Edits to a minibinder against the signal recognition particle 19 kDa protein

The target was the signal recognition particle 19 kDa protein from Nitrososphaerota, or possibly one domain of it. This protein belongs to the RNA–protein complex that directs newly made proteins to membranes.

Target sequence: MLKTRSRDYKVIWPVYFERRVSRGGGRRVPSKLALDNVTVDRIVKACRELGLEYEVFEGAYPSMWWRRTGYVVVKADGVKKEELIRRIASAMKKR

Starting binder, 68 residues: QIPFELFDPEDIEEFVEVARRQLRRMVAGERENPSRDRYKLDQMKRSLRAQVLRGSEEIRRALAEVLQ

The predicted pose of the binder on its target:
């Protein structure tokens, strides 16, 4: 009997971390964890520090469709999305 | 490459919801400033269609209403 695969890959957009983006625009961290000029490269470095499996994709977040920032897909291993976002933000902030 | 079928469904729903909201906002803006805002609306629709064409059939179906 084959087991059903878990759909446990979470999409992490740079906009989630941008200080200058409102929560309605896509920011998902409080101001104290927010950053300026977030890129997929910065997210990738945080993922490496945290030992997270990831892959980079091209694309644009719809509320900022004119900026093709790309996004990072991260294997969550049962970690909730809000916690994953906090860990990545904290790792980026230590710079 | 990780297949889109393995993505958390909540993330697909977020993308669709944000796209629908943004398109509604831009349509409302077109009614106020039709020449400029129609141009931007058309540009956004092109961007979304490019992403939808690369995405799963699930994403394409979810956005069909707003892209028509």
């Amino acid at each position: 009997m084959l087991k059903t695969r878990s759909r446990d890959y979470k999409v992490i957009w740079p906009v989630y971390f941008e200080r200058r983006v409102s929560r309605g625009g896509g920011r998902r961290v409080p101001s104290k964890l927010a950053l300026d000029n977030v890129t997929v490269d910065r997210i990738v470095k945080a993922c490496r520090e945290l030992g997270l499996e990831y892959e980079v994709f091209e694309g644009a977040y719809p509320s900022m469709w004119w900026r093709r920032t790309g996004y990072v897909v991260v294997k969550a291993d049962g970690v909730k999305k809000e916690e994953l976002i906090r860990r990545i933000a904290s790792a980026m902030k230590k710079r | 490459q990780i297949p889109f079928e393995l993505f958390d469904p909540e993330d697909i729903e977020e993308f669709v919801e944000v796209a629908r909201r943004q398109l509604r906002r831009m349509v409302a803006g077109e009614r106020e400033n039709p020449s400029r805002d129609r141009y931007k609306l058309d540009q956004m629709k092109r961007s979304l269609r490019a992403q939808v064409l690369r995405g799963s059939e699930e994403i394409r179906r979810a956005l069909a209403e707003v892209l028509q």

The site on the target included strand residues Y9, K10, V11, F57 and V73, a loop running from E58 through Y61 and P62 to W65, and nearby W13, Y16, R28 and K81. The binder met it with an N-terminal loop and two helices. All structures were predicted, and every judgement about binding was computed from their interfaces rather than measured. Each step was compared with the current lead, initially the starting binder.

Step 1 combined E14I and M44W, and the model judged the variant far less likely to bind. Binder E14, in the first helix, had hydrogen-bonded to target Y16 and Y61 and formed salt bridges with R28 and K81. Binder M44, in the second, had rested against target P62 and W65. Isoleucine cannot make those polar bonds, and tryptophan adds considerable bulk, but no reliable pose emerged to show which mattered.

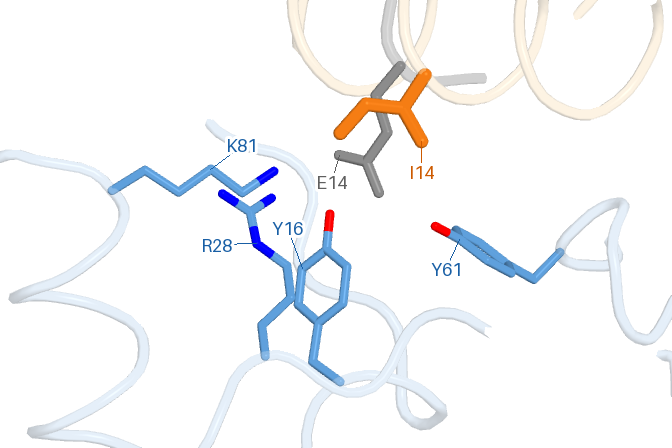
E14I beside target Y16, R28, Y61 and K81, with the old side chain gray, the new one orange and target residues blue. Each close-up shows one of several predicted models, with close polar atoms joined by dashes; the text counts only contacts that most of the models share.

In step 2, L6F with Q22N also sharply lowered the predicted chance of binding. Binder L6 had paired its backbone with target D8 and Y9, whereas phenylalanine lay against target R5 and Y9 without those hydrogen bonds. Binder N22 kept its contact with target S63 and hydrogen-bonded to the P62 backbone, while binder F7 lost touch with target F57. A disturbed N-terminal loop was a plausible cause, although neither edit was tested alone.

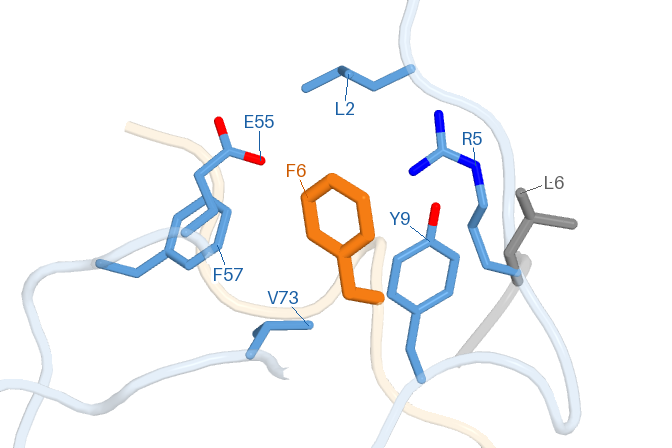
L6F among target residues including R5, Y9 and F57.

Step 3 made the single edit F15A, leaving a design much less likely to bind, by the model. The binder's phenylalanine had sat against target W13 and P62, and without it the complex could not be placed with confidence. A methyl group probably covered too little of this hydrophobic patch.

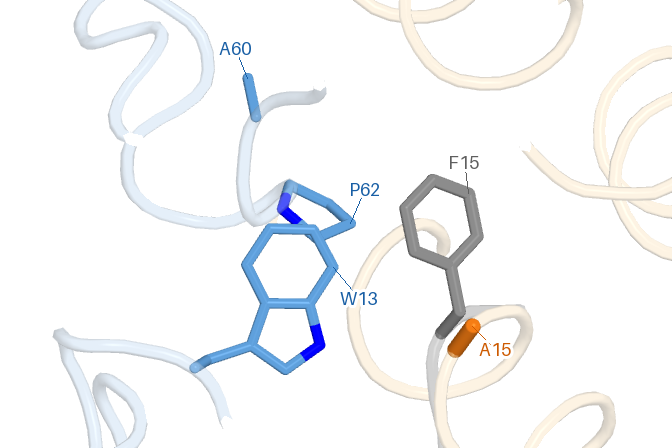
F15A with target W13, A60 and P62.

P3N, in step 4, made binding more likely in the model and became the current lead. The proline in the binder's N-terminal loop had made no lasting contact. Asparagine lay against target F57 and formed a backbone hydrogen bond with Y71. The pose shifted, bringing binder I2 onto target Y71 and binder L6 onto target T4 and F57, while binder Q1 left target E55 and F57. Replacing proline frees a backbone NH and relaxes the chain, which may have let the loop settle better.

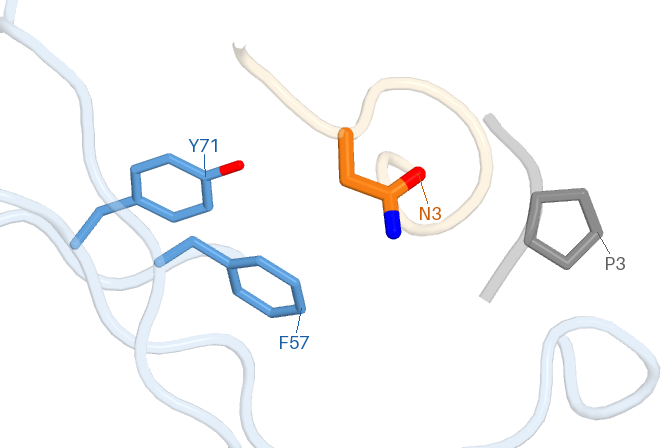
P3N next to target F57 and Y71.

Step 5 brought together N3R, E14D and Q43M, and the result was rated far less likely to bind. Binder R3 lost the asparagine's contacts, and in the shifted pose binder L6 left target T4, Y9 and V73. Binder D14 kept the salt bridge to target R28 but no longer reached Y16, Y61 or K81, suggesting that aspartate was too short. Binder M43 still touched target W65, as the glutamine had.

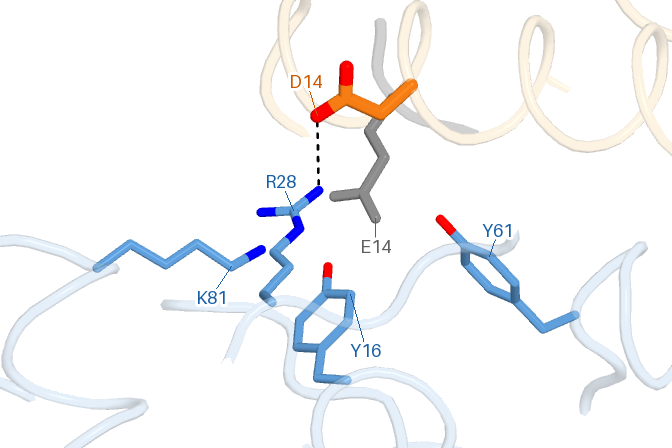
E14D with target Y16, R28, Y61 and K81.

With F7Y in step 6, the modelled likelihood of binding fell steeply. Binder F7 had nestled against target V11 and Y71, and the variant yielded no dependable pose. Since the only addition was a hydroxyl group, the ring may have occupied a space too tight or too nonpolar to accept one.

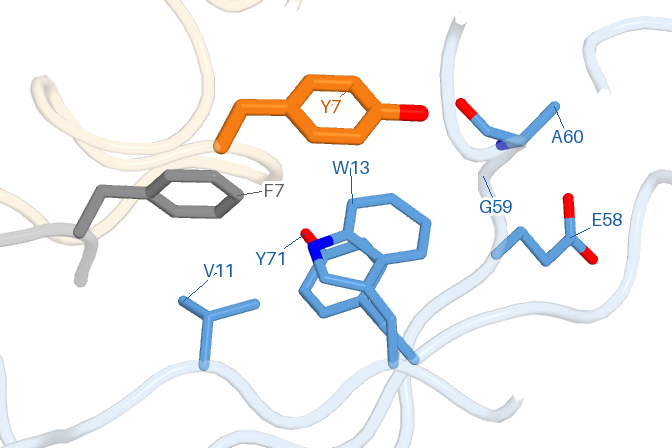
F7Y among target residues including V11, W13 and Y71.

Step 7 introduced V18A, R38A and M44F, which the model found more likely to bind, so all three entered the current lead. Binder A18 retained the valine's contacts with target Y61 and P62 but gave up S63. Binder F44 met target W65, as methionine had, and binder Q22 now reached W65 too. Position 38 stayed clear of the target. A closer approach to the target loop, or a better aromatic fit against W65, could explain the gain, but no edit could be credited individually.

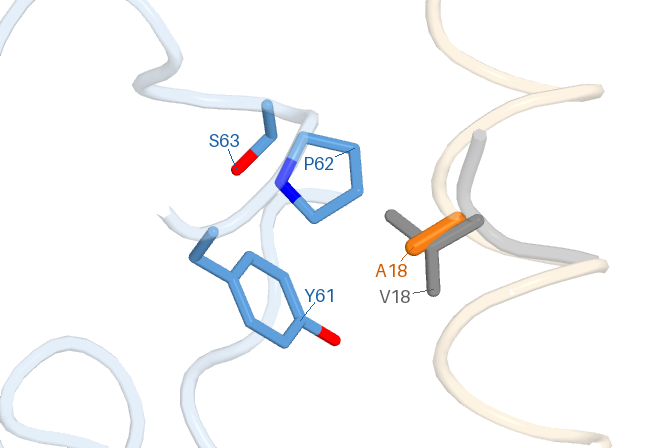
V18A against target Y61, P62 and S63.

In step 8, K40F and Q51L together left the binder far less likely to bind, according to the model. Both lay in the second helix, where K40 had only grazed target W65, while Q51 had contacted target G59 and A60 and hydrogen-bonded to the A60 backbone. Leucine cannot supply that bond, but without a trustworthy pose its effect could not be separated from that of the new ring at position 40.

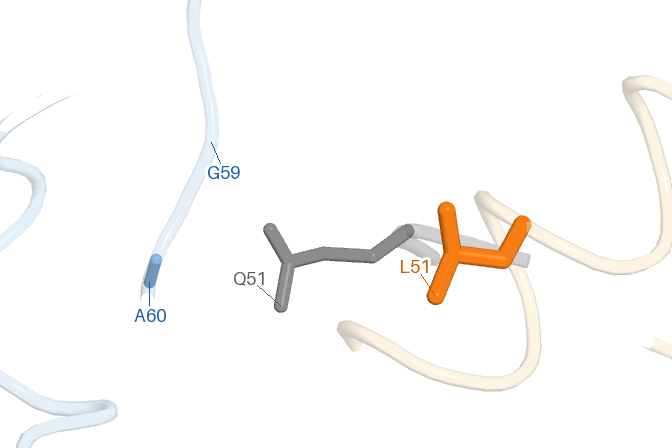
Q51L near target G59 and A60.

Step 9 paired A18F with F44Y, and predicted binding became much less likely, with no convincing pose. Binder A18 had sat against target Y61 and P62, where a phenyl ring may have lacked room. Binder F44 had rested on target W65, and an added hydroxyl there could also have contributed.

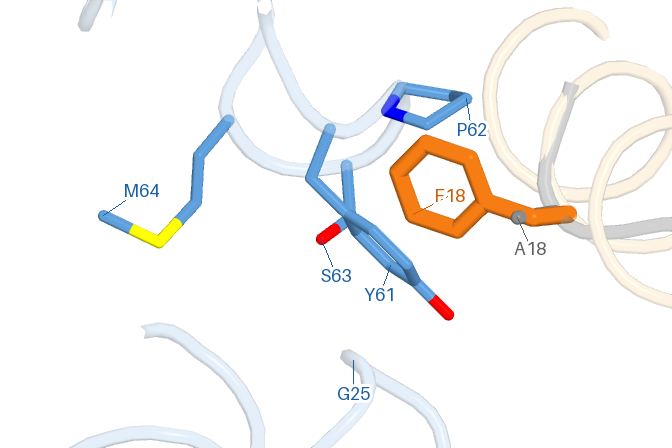
A18F with target residues including Y61, P62 and S63.

The model rated E14Q, the only edit in step 10, far less likely to bind. Glutamine nearly matches glutamate in shape and could in principle still hydrogen-bond to target Y16 and Y61, yet the complex lost any well-defined arrangement. This pointed to the binder's negative charge, paired with target R28 and K81, as a central requirement.

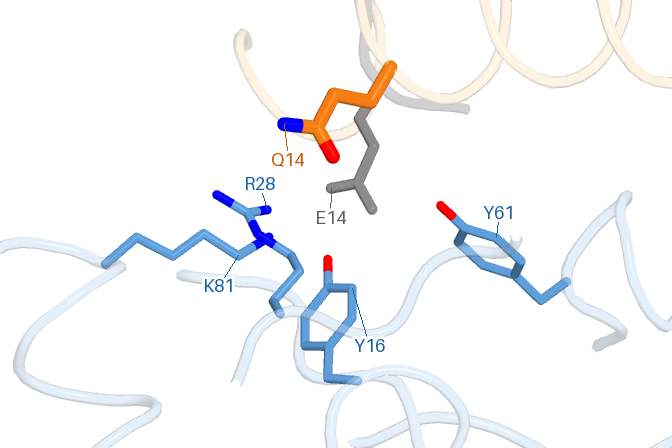
E14Q facing target Y16, R28, Y61 and K81.

Step 11 tested L6G, which was less likely to bind in the model, though the drop was more moderate. The binder's leucine had covered target Y9, F57 and V73, while glycine held no steady contact. The pose moved, and binder I2 and N3 both lost target Y71. The leucine therefore seemed to help seat the whole N-terminal loop.

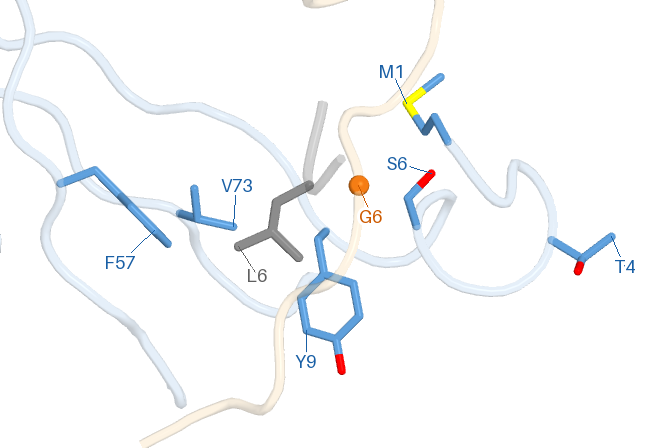
L6G with target residues including Y9, F57 and V73.

D11N, E14W and R21K came together in step 12, and the computed prospect of binding dropped sharply. Binder D11 had hydrogen-bonded to the target V11 backbone and paired with K81, and binder R21 had hydrogen-bonded to the target G24 backbone. No credible pose remained. Removing both acidic partners of target K81 was a likely cause, though step 10 suggested that losing binder E14 would have sufficed.

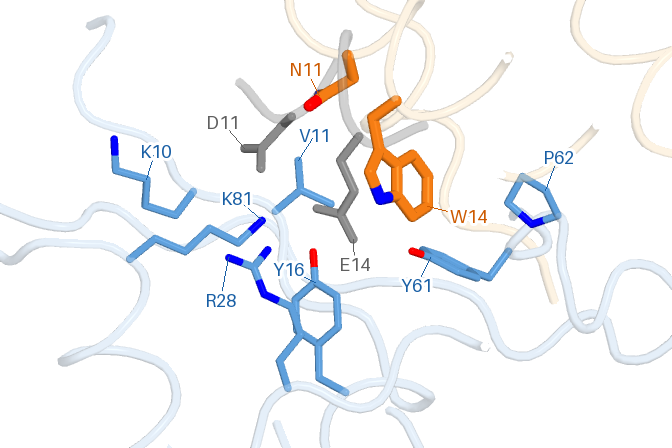
E14W and D11N with target residues including V11, Y16, R28, Y61 and K81.

After Q1G in step 13, the design was about as likely to bind as before, by the model, and the edit was not kept. Glutamine and glycine alike merely brushed target E58, so the binder's first side chain apparently contributed little.

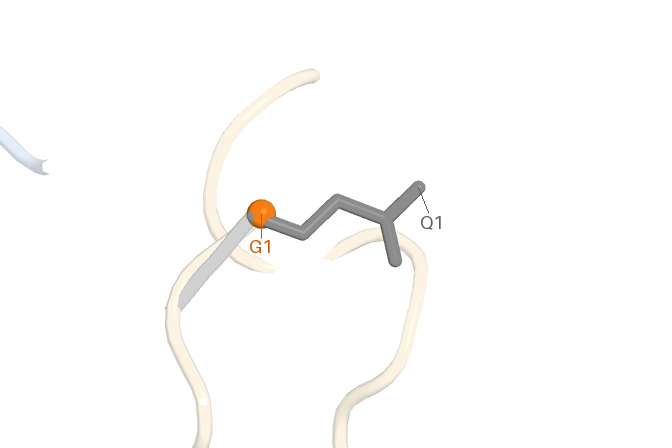
Q1G, with no target residue near enough to be drawn.

Step 14 combined E14D, R21K and K40W, giving a variant predicted to be much less likely to bind. The edits touched binder E14's polar network, binder R21's bond to target G24 and binder K40's slight contact with target W65. The model found no reliable pose. Aspartate's short reach, seen in step 5, offered one explanation, but the other edits could not be cleared.

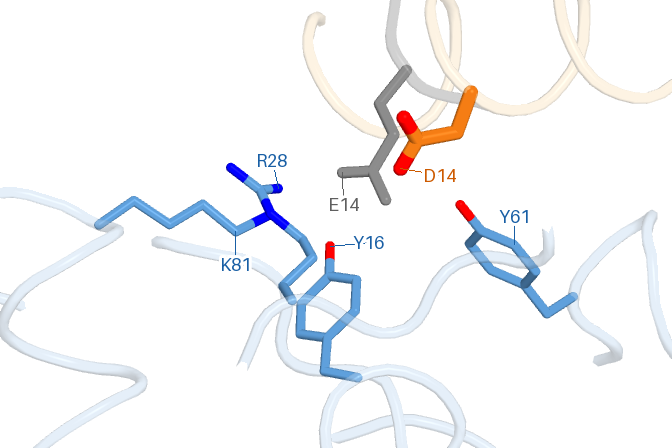
E14D beside target Y16, R28, Y61 and K81.

In step 15, E30A with S47W raised the modelled likelihood of binding, and both edits joined the current lead. Binder position 30 had no steady contact in either form. In the second helix, S47 had scarcely reached target W65, whereas tryptophan spread across target A60, P62 and W65. That broad hydrophobic contact was the likelier source of the gain, although it was not isolated. Binder Q51 lost its contacts with target G59 and A60, so its hydrogen bond was dispensable in this setting.

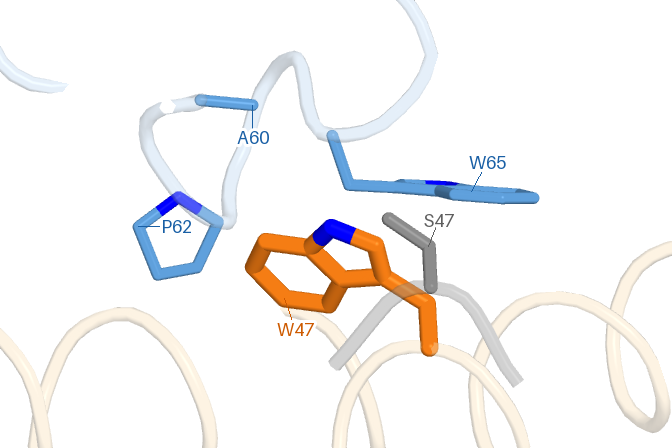
S47W against target A60, P62 and W65.

V27E and V52A, in step 16, left the predicted chance of binding essentially unchanged and were not carried forward. Neither binder position, one in each helix, engaged the target before or after.

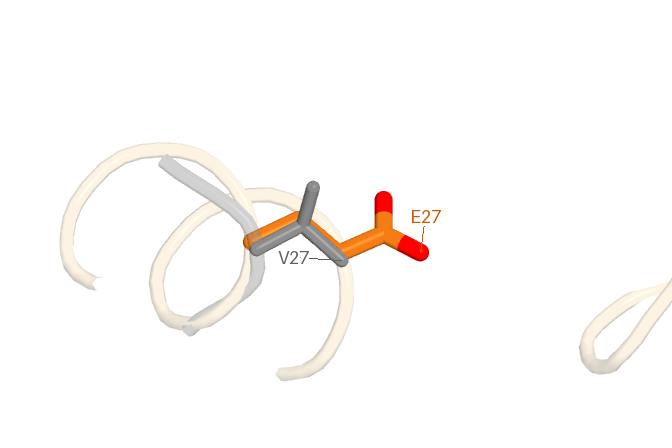
V27E, with no target residue close enough to be drawn.

Step 17 made G29A, which the model found neither more nor less likely to bind, so the current lead stood. This position in the binder's first helix stayed off the interface. Binder L6 lost contact with target T4, without evident cost.

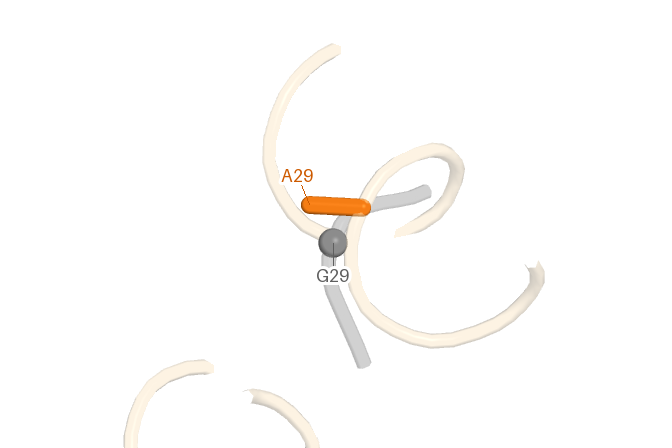
G29A, shown without target residues because none lay close enough.

The best design overall came from step 15 and carried P3N, V18A, E30A, R38A, M44F and S47W. It had a confidently predicted interface and was far more likely to bind than the starting binder, by the model.

Final sequence: QINFELFDPEDIEEFVEAARRQLRRMVAGARENPSRDAYKLDQFKRWLRAQVLRGSEEIRRALAEVLQ

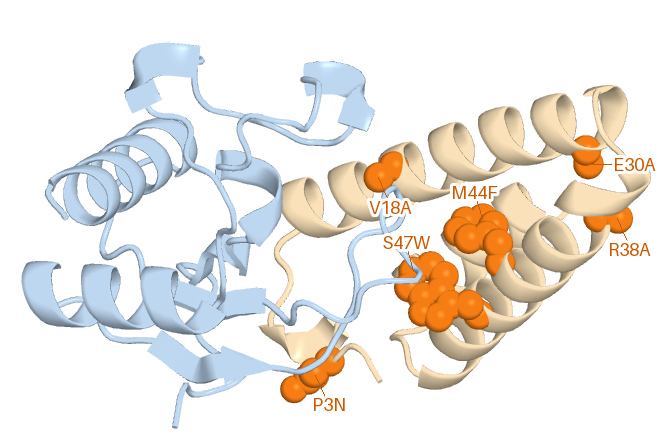
The final complex, with the target pale blue, the binder pale orange and side chains that differ from the start as orange spheres.

For this target, the predictions favored a charged anchor flanked by closely fitted hydrophobic contacts. Binder position 14 needed glutamate, apparently for both its charge and its reach to target Y16, R28, Y61 and K81, with binder D11 also pairing with K81. Phenylalanine suited binder position 15, against target W13 and P62, and position 7, against target V11 and Y71. In the N-terminal loop, the model preferred asparagine to proline at position 3, and leucine at position 6 over target Y9, F57 and V73. Along the target loop from A60 to W65, it favored a small residue at binder position 18 and aromatic rings at 44 and 47, on the evidence of combined edits.

The clearest things to avoid were neutralizing binder E14, stripping the side chain from L6 or F15, and adding a hydroxyl to F7. Shortening E14 and placing bulky rings at binder positions 18 or 40 were also suspect, though only tried alongside other edits. Changes at binder positions 1, 27, 29 and 52 made little predicted difference.